The target was a Roadblock/LAMTOR2 domain-containing protein from the melanogaster group: MPRDSVQETFNRLTELPGVMGAILVDGSGTVLRSNVNESASQVYANRLVQLVTMSRDLVRDVEPSDDLAYVRLRTRKQELMVATESQHTIIVIQDVQSLDQTRRSTSASARNSTAYDRGSVS

The starting binder was a nanobody of 113 residues: QVQLQESGGGLVQPGGSLRLSCAASGTSISDNNMGWYRQAPGKERELVASIFSDGSTNYAESVEGRFTISRDNVKNTLYLQMNSLKPEDTAMYYCRDFSDDSWGQGTQVTVSS

The two are predicted to dock like this:
Amino acid sequence: MPRDSVQETFNRLTELPGVMGAILVDGSGTVLRSNVNESASQVYANRLVQLVTMSRDLVRDVEPSDDLAYVRLRTRKQELMVATESQHTIIVIQDVQSLDQTRRSTSASARNSTAYDRGSVS
Amino acid sequence: QVQLQESGGGLVQPGGSLRLSCAASGTSISDNNMGWYRQAPGKERELVASIFSDGSTNYAESVEGRFTISRDNVKNTLYLQMNSLKPEDTAMYYCRDFSDDSWGQGTQVTVSS
Repeated sequence: MPRDSVQETFNRLTELPGVMGAILVDGSGTVLRSNVNESASQVYANRLVQLVTMSRDLVRDVEPSDDLAYVRLRTRKQELMVATESQHTIIVIQDVQSLDQTRRSTSASARNSTAYDRGSVS
Repeated sequence: QVQLQESGGGLVQPGGSLRLSCAASGTSISDNNMGWYRQAPGKERELVASIFSDGSTNYAESVEGRFTISRDNVKNTLYLQMNSLKPEDTAMYYCRDFSDDSWGQGTQVTVSS
């Protein structure tokens, strides 16, 4: 991924509704870009790259012609959206209430054409 | 430990302006992601503005262009400048530190003629 494309991707992530933070990670687990403090970024990157790998393996084991689009983890305080693009891992931390409001507003018209970018938002 | 105290709310006419302050203690806000929420009567709390550790910002569509989030790292204070206020902006406003999930007690903003 060229440097300009990394920055453009990051800019789009920070414009999603209810963003509380965003992290972009390369295939080696190195944080390429983050607006989250360094120690928290590393914890998210290390654990969520592992989760995506396991999740992709599950999807392919069940249906070999399929592939993982993204994983959403809803916690009591926030929602984590984790996806891959061209060997990079994208992590977005979002406010639960903001997401729920957007999904109610756009659920009938939503199309999941870009899982990490606009799959669940208006 | 971390304490957040909002101030600056009040009664204002439509089209008016207010600046909210959120004084933080027990943490330095310069490295923290933080946000302003509001809760109108009978509604759920909503995130209206965020500021991130790199200084970038995000706004809810309903306030974009009218509200500006900022912070002063020397004073350890988060701000929300609210311009062109509408009756729909009437709510209790809260600041939140996303890093440790700390909340202030809130400050009331009432926009009414």

Residues are numbered sequentially along each chain, not by an antibody scheme. The site centred on target G18 to G21 and R33 to N37, which offered exposed backbone beside the nonpolar side chain of M20. Binder F52 and F98 lay against that methionine, while binder N33, S50, S53 and N58 hydrogen-bonded to target backbone. Around them, binder D54, R96 and D101 formed salt bridges with target R33, D95 and K77, respectively.

All structures and binding effects here were computed and would need confirming by experiment. Each mutant was made from, and compared with, the reference, meaning the best design up to that point.

## Mutant 1

The predicted interface after S56T, N58R and F98V was less stable. Binder N58 had bonded to the backbone of target T14, but the nanobody now sat differently, with its R58 paired with target D57 and D61, its T56 bonded to target R60, and its V98 against target S65. These contacts apparently did not repay the loss of the original fit.

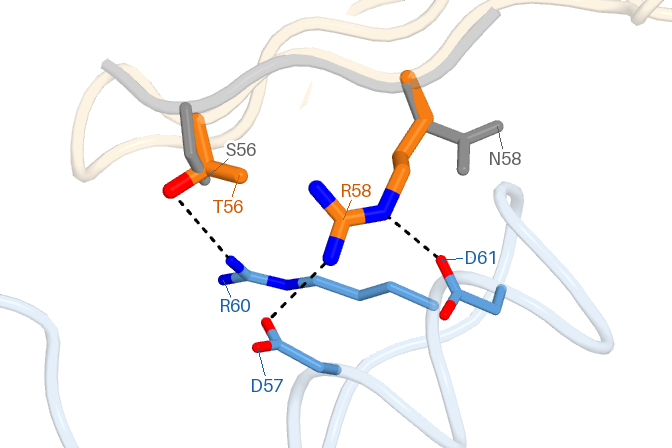
N58R and S56T near target D57, R60 and D61, with the old binder laid onto the new pose (old side chains gray, new ones orange, target residues blue). Only one of the repeated predictions is pictured each time, with dashes for its possible hydrogen bonds; only those that persist from model to model count as bonds in the text.

## Mutant 2

Once F52M and N58S were introduced, the nanobody was predicted to bind more loosely. Binder S58 found backbone partners at target L16 and G18, but M52 missed target G21, which the ring had covered, and binder S53 lost its hydrogen bonds to target N35. A flexible methionine may have supported CDR2 less well.

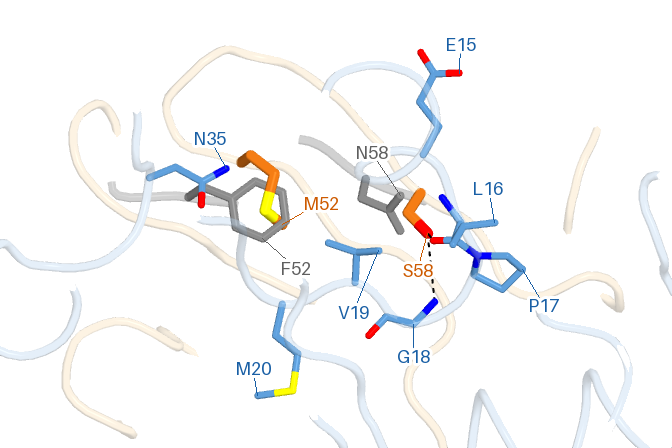
F52M and N58S beside target E15 to M20 and N35.

## Mutant 3

Consider D31N, D54Q and F98Y, which greatly worsened computed binding. No reliable pose emerged. Neutralizing binder D54 would remove its salt bridge to target R33, and binder Y98 would bring a hydroxyl toward the nonpolar target M20, but neither effect was isolated.

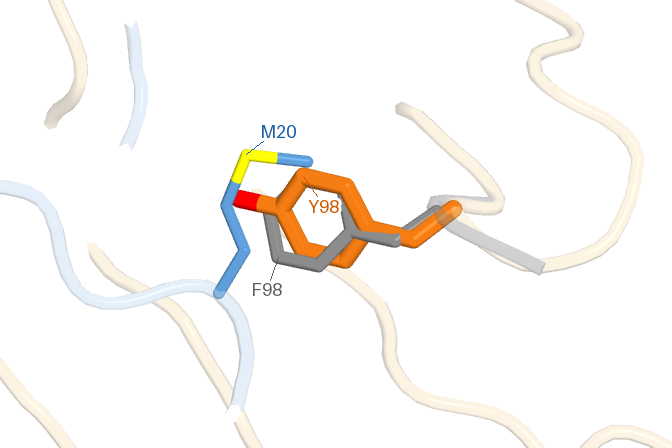
F98Y beside target M20, laid onto the reference pose.

## Mutant 4

F52L and R96Y left the nanobody a far weaker predicted binder, with no settled position. Leucine lacks the broad face that binder F52 had presented to target V19, M20, G21 and N35, and tyrosine could not supply the charge that had paired with target D95. Either loss may have mattered.

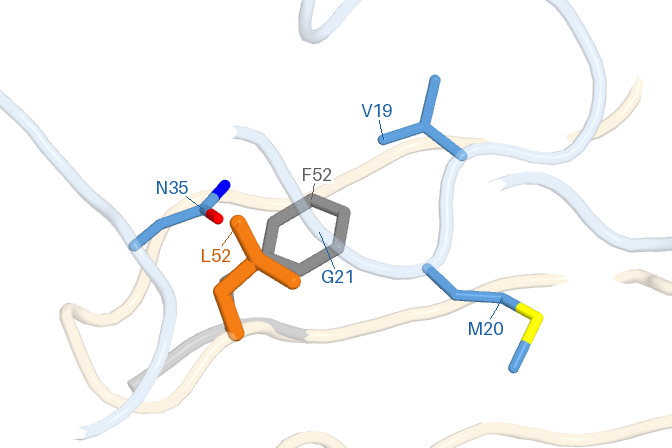
F52L beside target V19, M20, G21 and N35, laid onto the reference pose.

## Mutant 5

Following S50E, F52W and F98A, the modelled complex was much less stable, and its geometry was uncertain. Binder S50 had bonded to the backbone of target V19, with binder F52 close by. Enlarging both may have crowded this patch, while alanine would withdraw a ring from target M20.

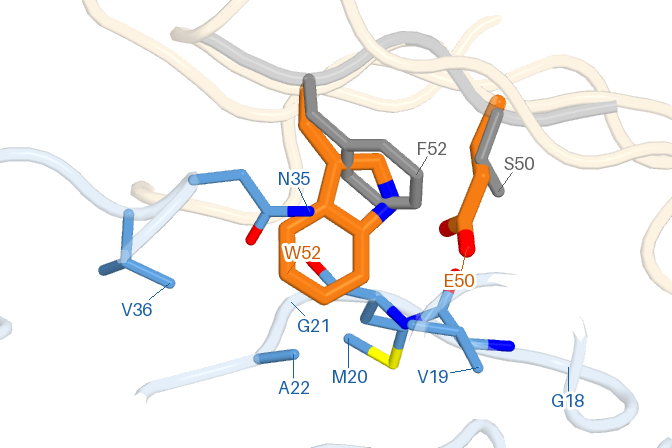
F52W and S50E near target G18 to A22, N35 and V36, laid onto the reference pose.

## Mutant 6

The interface after N33A, S56G and F98W was predicted to be more stable. Binder A33 gave up hydrogen bonds to the backbone of target M20 and N35, and binder G56 made no lasting contact. The larger W98 still covered target M20 but also reached K77, Q78 and D95, and binder S53 settled against target V36. Broader packing may have helped, although the three replacements shared the credit. This mutant became the reference.

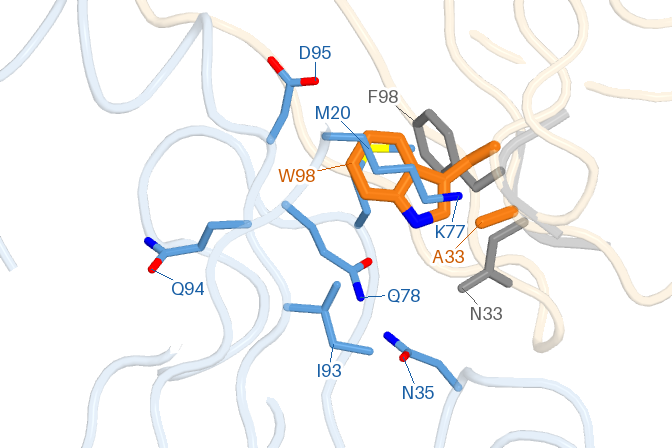
F98W and N33A with target M20, N35, K77, Q78 and D95.

## Mutant 7

Once A33G, N58K and D101T were made, predicted binding was much looser, without a dependable pose. The amide of binder N58 had bonded to the backbone of target T14 and L16, an arrangement lysine would probably not reproduce. Binder A33 and D101 had only grazed the target, though glycine may have loosened CDR1.

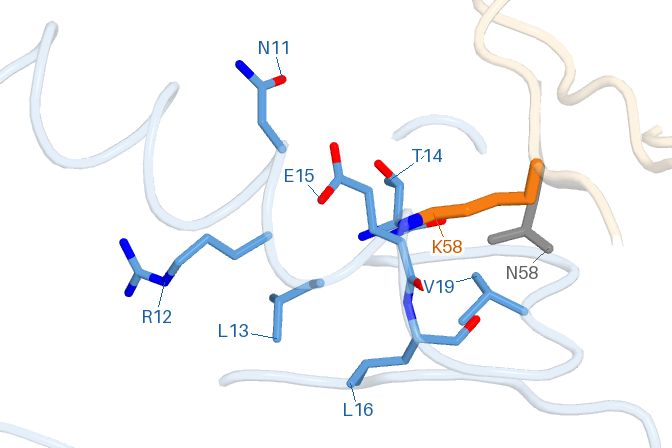
N58K near target N11 to L16 and V19, laid onto the reference pose.

## Mutant 8

S53T and W98F together improved computed binding. Binder T53 kept serine's hydrogen bonds to target N35 and, with its added methyl group, lay against both N35 and V36. Nearby, binder D31 and N32 gained hydrogen bonds to target N37. These gains apparently outweighed the retreat of F98 to target M20 alone and the loss of the salt bridge between binder R96 and target D95. Both replacements were carried into the new reference.

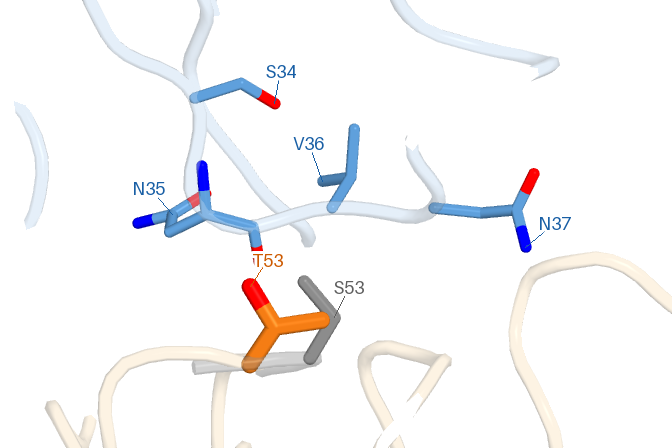
S53T beside target S34 to N37.

## Mutant 9

D31W and T53I made the nanobody a much weaker binder in the prediction. Binder I53 retained the packing and the backbone pairing with target N35, but had no hydroxyl for the side-chain hydrogen bond. Binder W31 only brushed target N37, where D31 had bonded through its backbone. Nonpolar bulk seemed a poor substitute for these bonds.

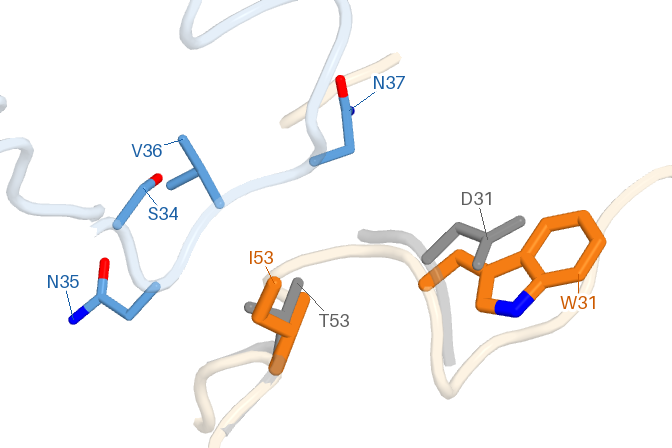
T53I and D31W beside target S34 to N37.

## Mutant 10

Following F52L, D54N and T57L, the computed complex was far less stable and had no well-defined arrangement. Binder T57 had scarcely met target T14, so the likelier causes were the loss of the ring over target V19 to G21 and of the charge facing target R33.

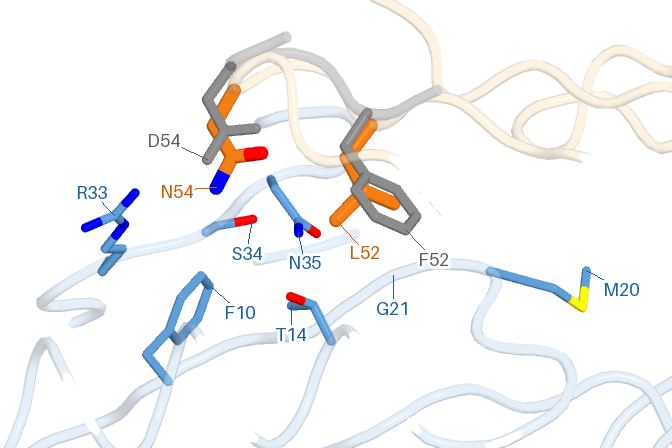
F52L and D54N near target M20, G21, R33 and N35, laid onto the reference pose.

## Mutant 11

The modelled interface after A33N, F52Y and G56D was much less stable. The nanobody shifted, with its N33 bonding to target D67 and its Y52 meeting target R60 and P64 instead of the patch around M20. Binder D56 paired with target R60 but also lay near target D57, a probable source of repulsion.

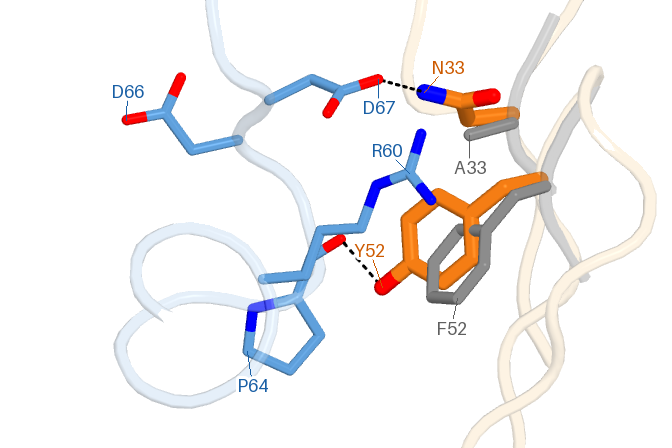
F52Y and A33N near target R60, P64, D66 and D67, with the old binder laid onto the new pose.

## Mutant 12

With T53S, R96W and F98I in place, the nanobody was expected to bind far more loosely, and could not be placed reliably. Serine removed a methyl group beside target N35 and V36, and isoleucine removed a ring from target M20. Binder R96 had made little contact, but tryptophan may have been hard to accommodate there.

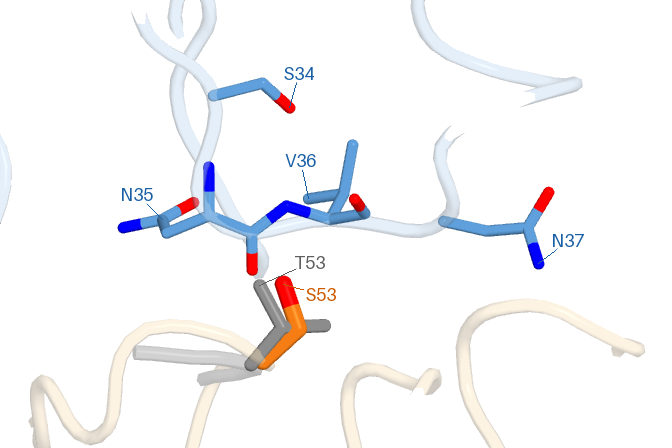
T53S beside target S34 to N37, laid onto the reference pose.

## Mutant 13

Consider T57Y and F98I, which sharply worsened predicted binding and left the pose unresolved. Branched isoleucine may have fitted target M20 less well than a flat ring, which can interact favorably with methionine sulfur. A bulky tyrosine at the peripheral binder position 57 could also have interfered.

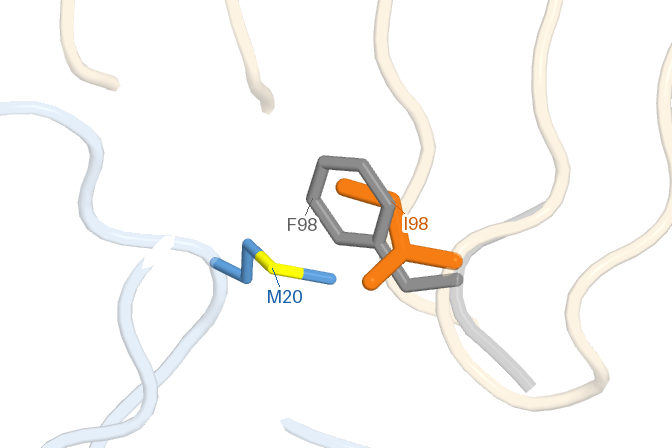
F98I beside target M20, laid onto the reference pose.

## Mutant 14

S50N, D54S and D101E left a far weaker computed binder with no convincing pose. All three disturbed polar contacts, respectively with the backbone of target V19 and the charges of target R33 and K77. Glutamate preserved the charge, though its extra length may have misplaced it.

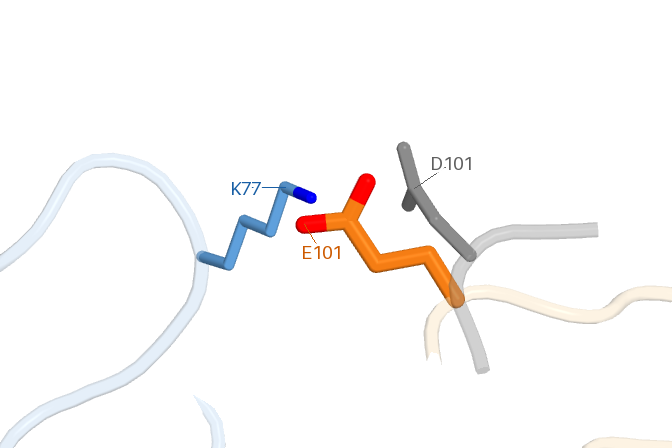
D101E beside target K77, laid onto the reference pose.

## Mutant 15

Following S28I, I29L and A33N, the predicted complex was less stable. Binder N33 recovered its hydrogen bonds to the backbone of target M20 and N35, while binder positions 28 and 29 had no persistent contact before or after. The contacts did not explain the decline.

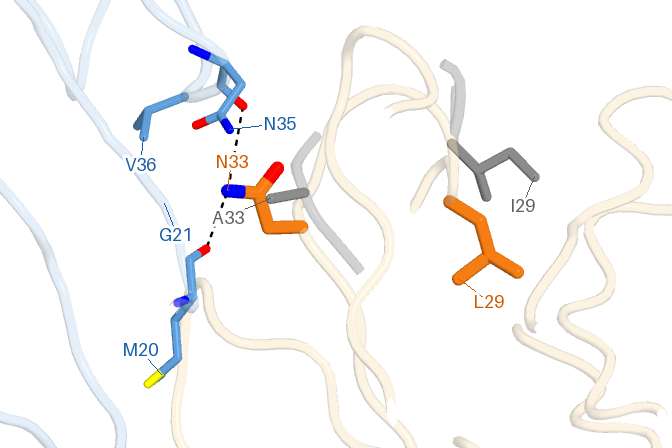
A33N and I29L with target M20, G21, N35 and V36.

## Mutant 16

The computed interface after D31N and T53L was less stable. Binder L53 extended its packing to target N37 but lost the hydroxyl's bond to target N35, and binder position 31 lost its backbone bond to target N37. The added packing apparently fell short of compensating.

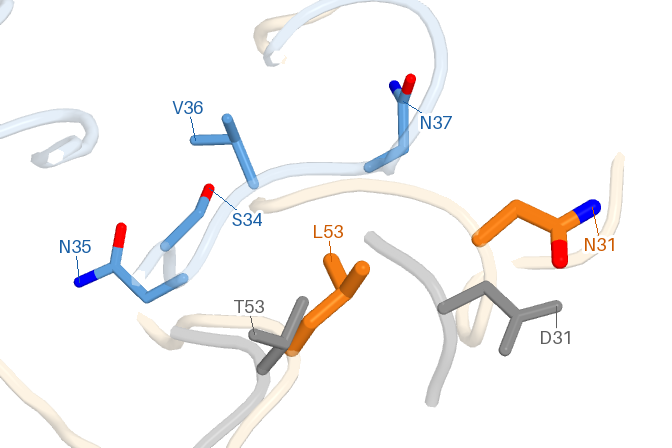
T53L and D31N beside target S34 to N37.

## Mutant 17

Once D31G, N58D and D101P were introduced, modelled binding was much looser, and no trustworthy pose remained. Proline removed the charge that had paired with target K77, and an aspartate side chain could not donate hydrogen bonds to the backbone of target T14 and L16. Glycine may also have unsettled CDR1 beside target N37.

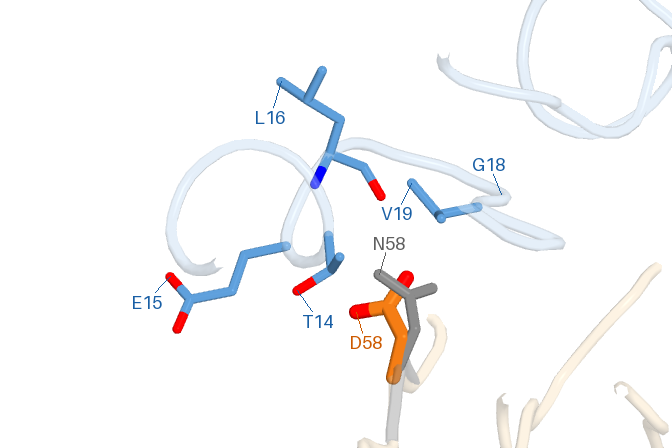
N58D near target T14, L16 and V19, laid onto the reference pose.

## Mutant 18

S28T and T53S together greatly worsened predicted binding. Binder position 28 still had no regular target partner. Binder S53 kept its hydrogen bonds to target N35 but no longer rested on V36, and binder D31 lost its bond to target N37. This suggested that threonine's methyl group helped seat both loops.

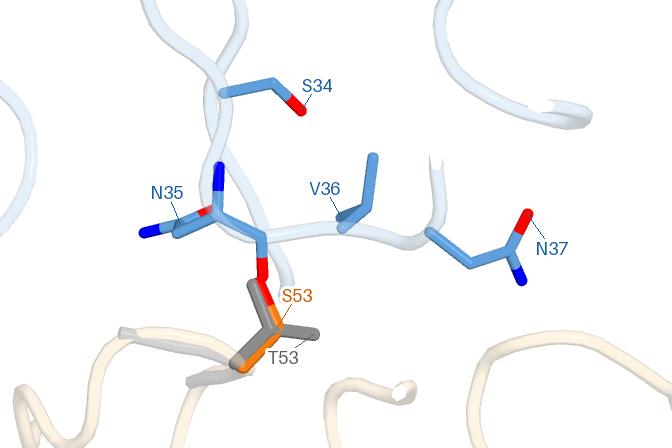
T53S beside target S34 to N37.

## The resulting design

The best design was mutant 8, which differed from the start by N33A, S53T and S56G and was predicted to bind far better: QVQLQESGGGLVQPGGSLRLSCAASGTSISDNAMGWYRQAPGKERELVASIFTDGGTNYAESVEGRFTISRDNVKNTLYLQMNSLKPEDTAMYYCRDFSDDSWGQGTQVTVSS

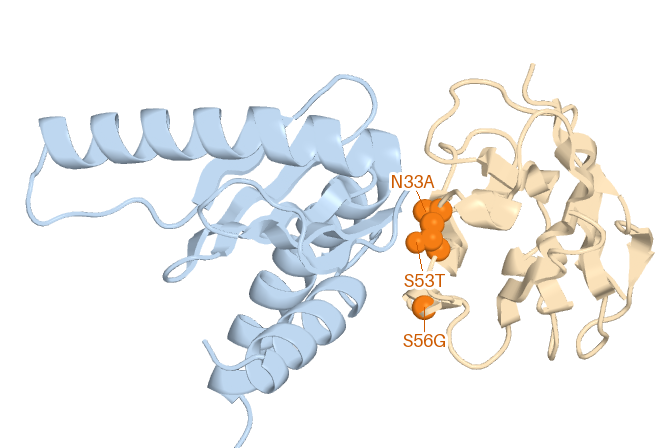
The final complex, with the target pale blue, the binder pale orange and the side chains that differ from the start as orange spheres.

The predictions favored a binder that combined hydrogen bonds to target backbone with close packing. Binder position 53 showed this most clearly: threonine offered both a hydroxyl and a methyl group to target N35 and V36, whereas serine, isoleucine and leucine each did only part of that job. Small residues at binder positions 33 and 56 accompanied the gains, although no replacement was tested alone.

The favored interface also kept the rings of binder F52 and F98 on target M20, with tryptophan tolerated at 98, and the compact polar S50 and N58 against target backbone. Binder D54 and D101 met target R33 and K77, binder D31 and N32 held target N37, and framework Y37, E44 and L47 covered target D95, Q97 and G18. The predictions disfavored combinations that replaced binder F52 or N58, put an aliphatic residue at 98, or removed the acids facing the target's positive charges.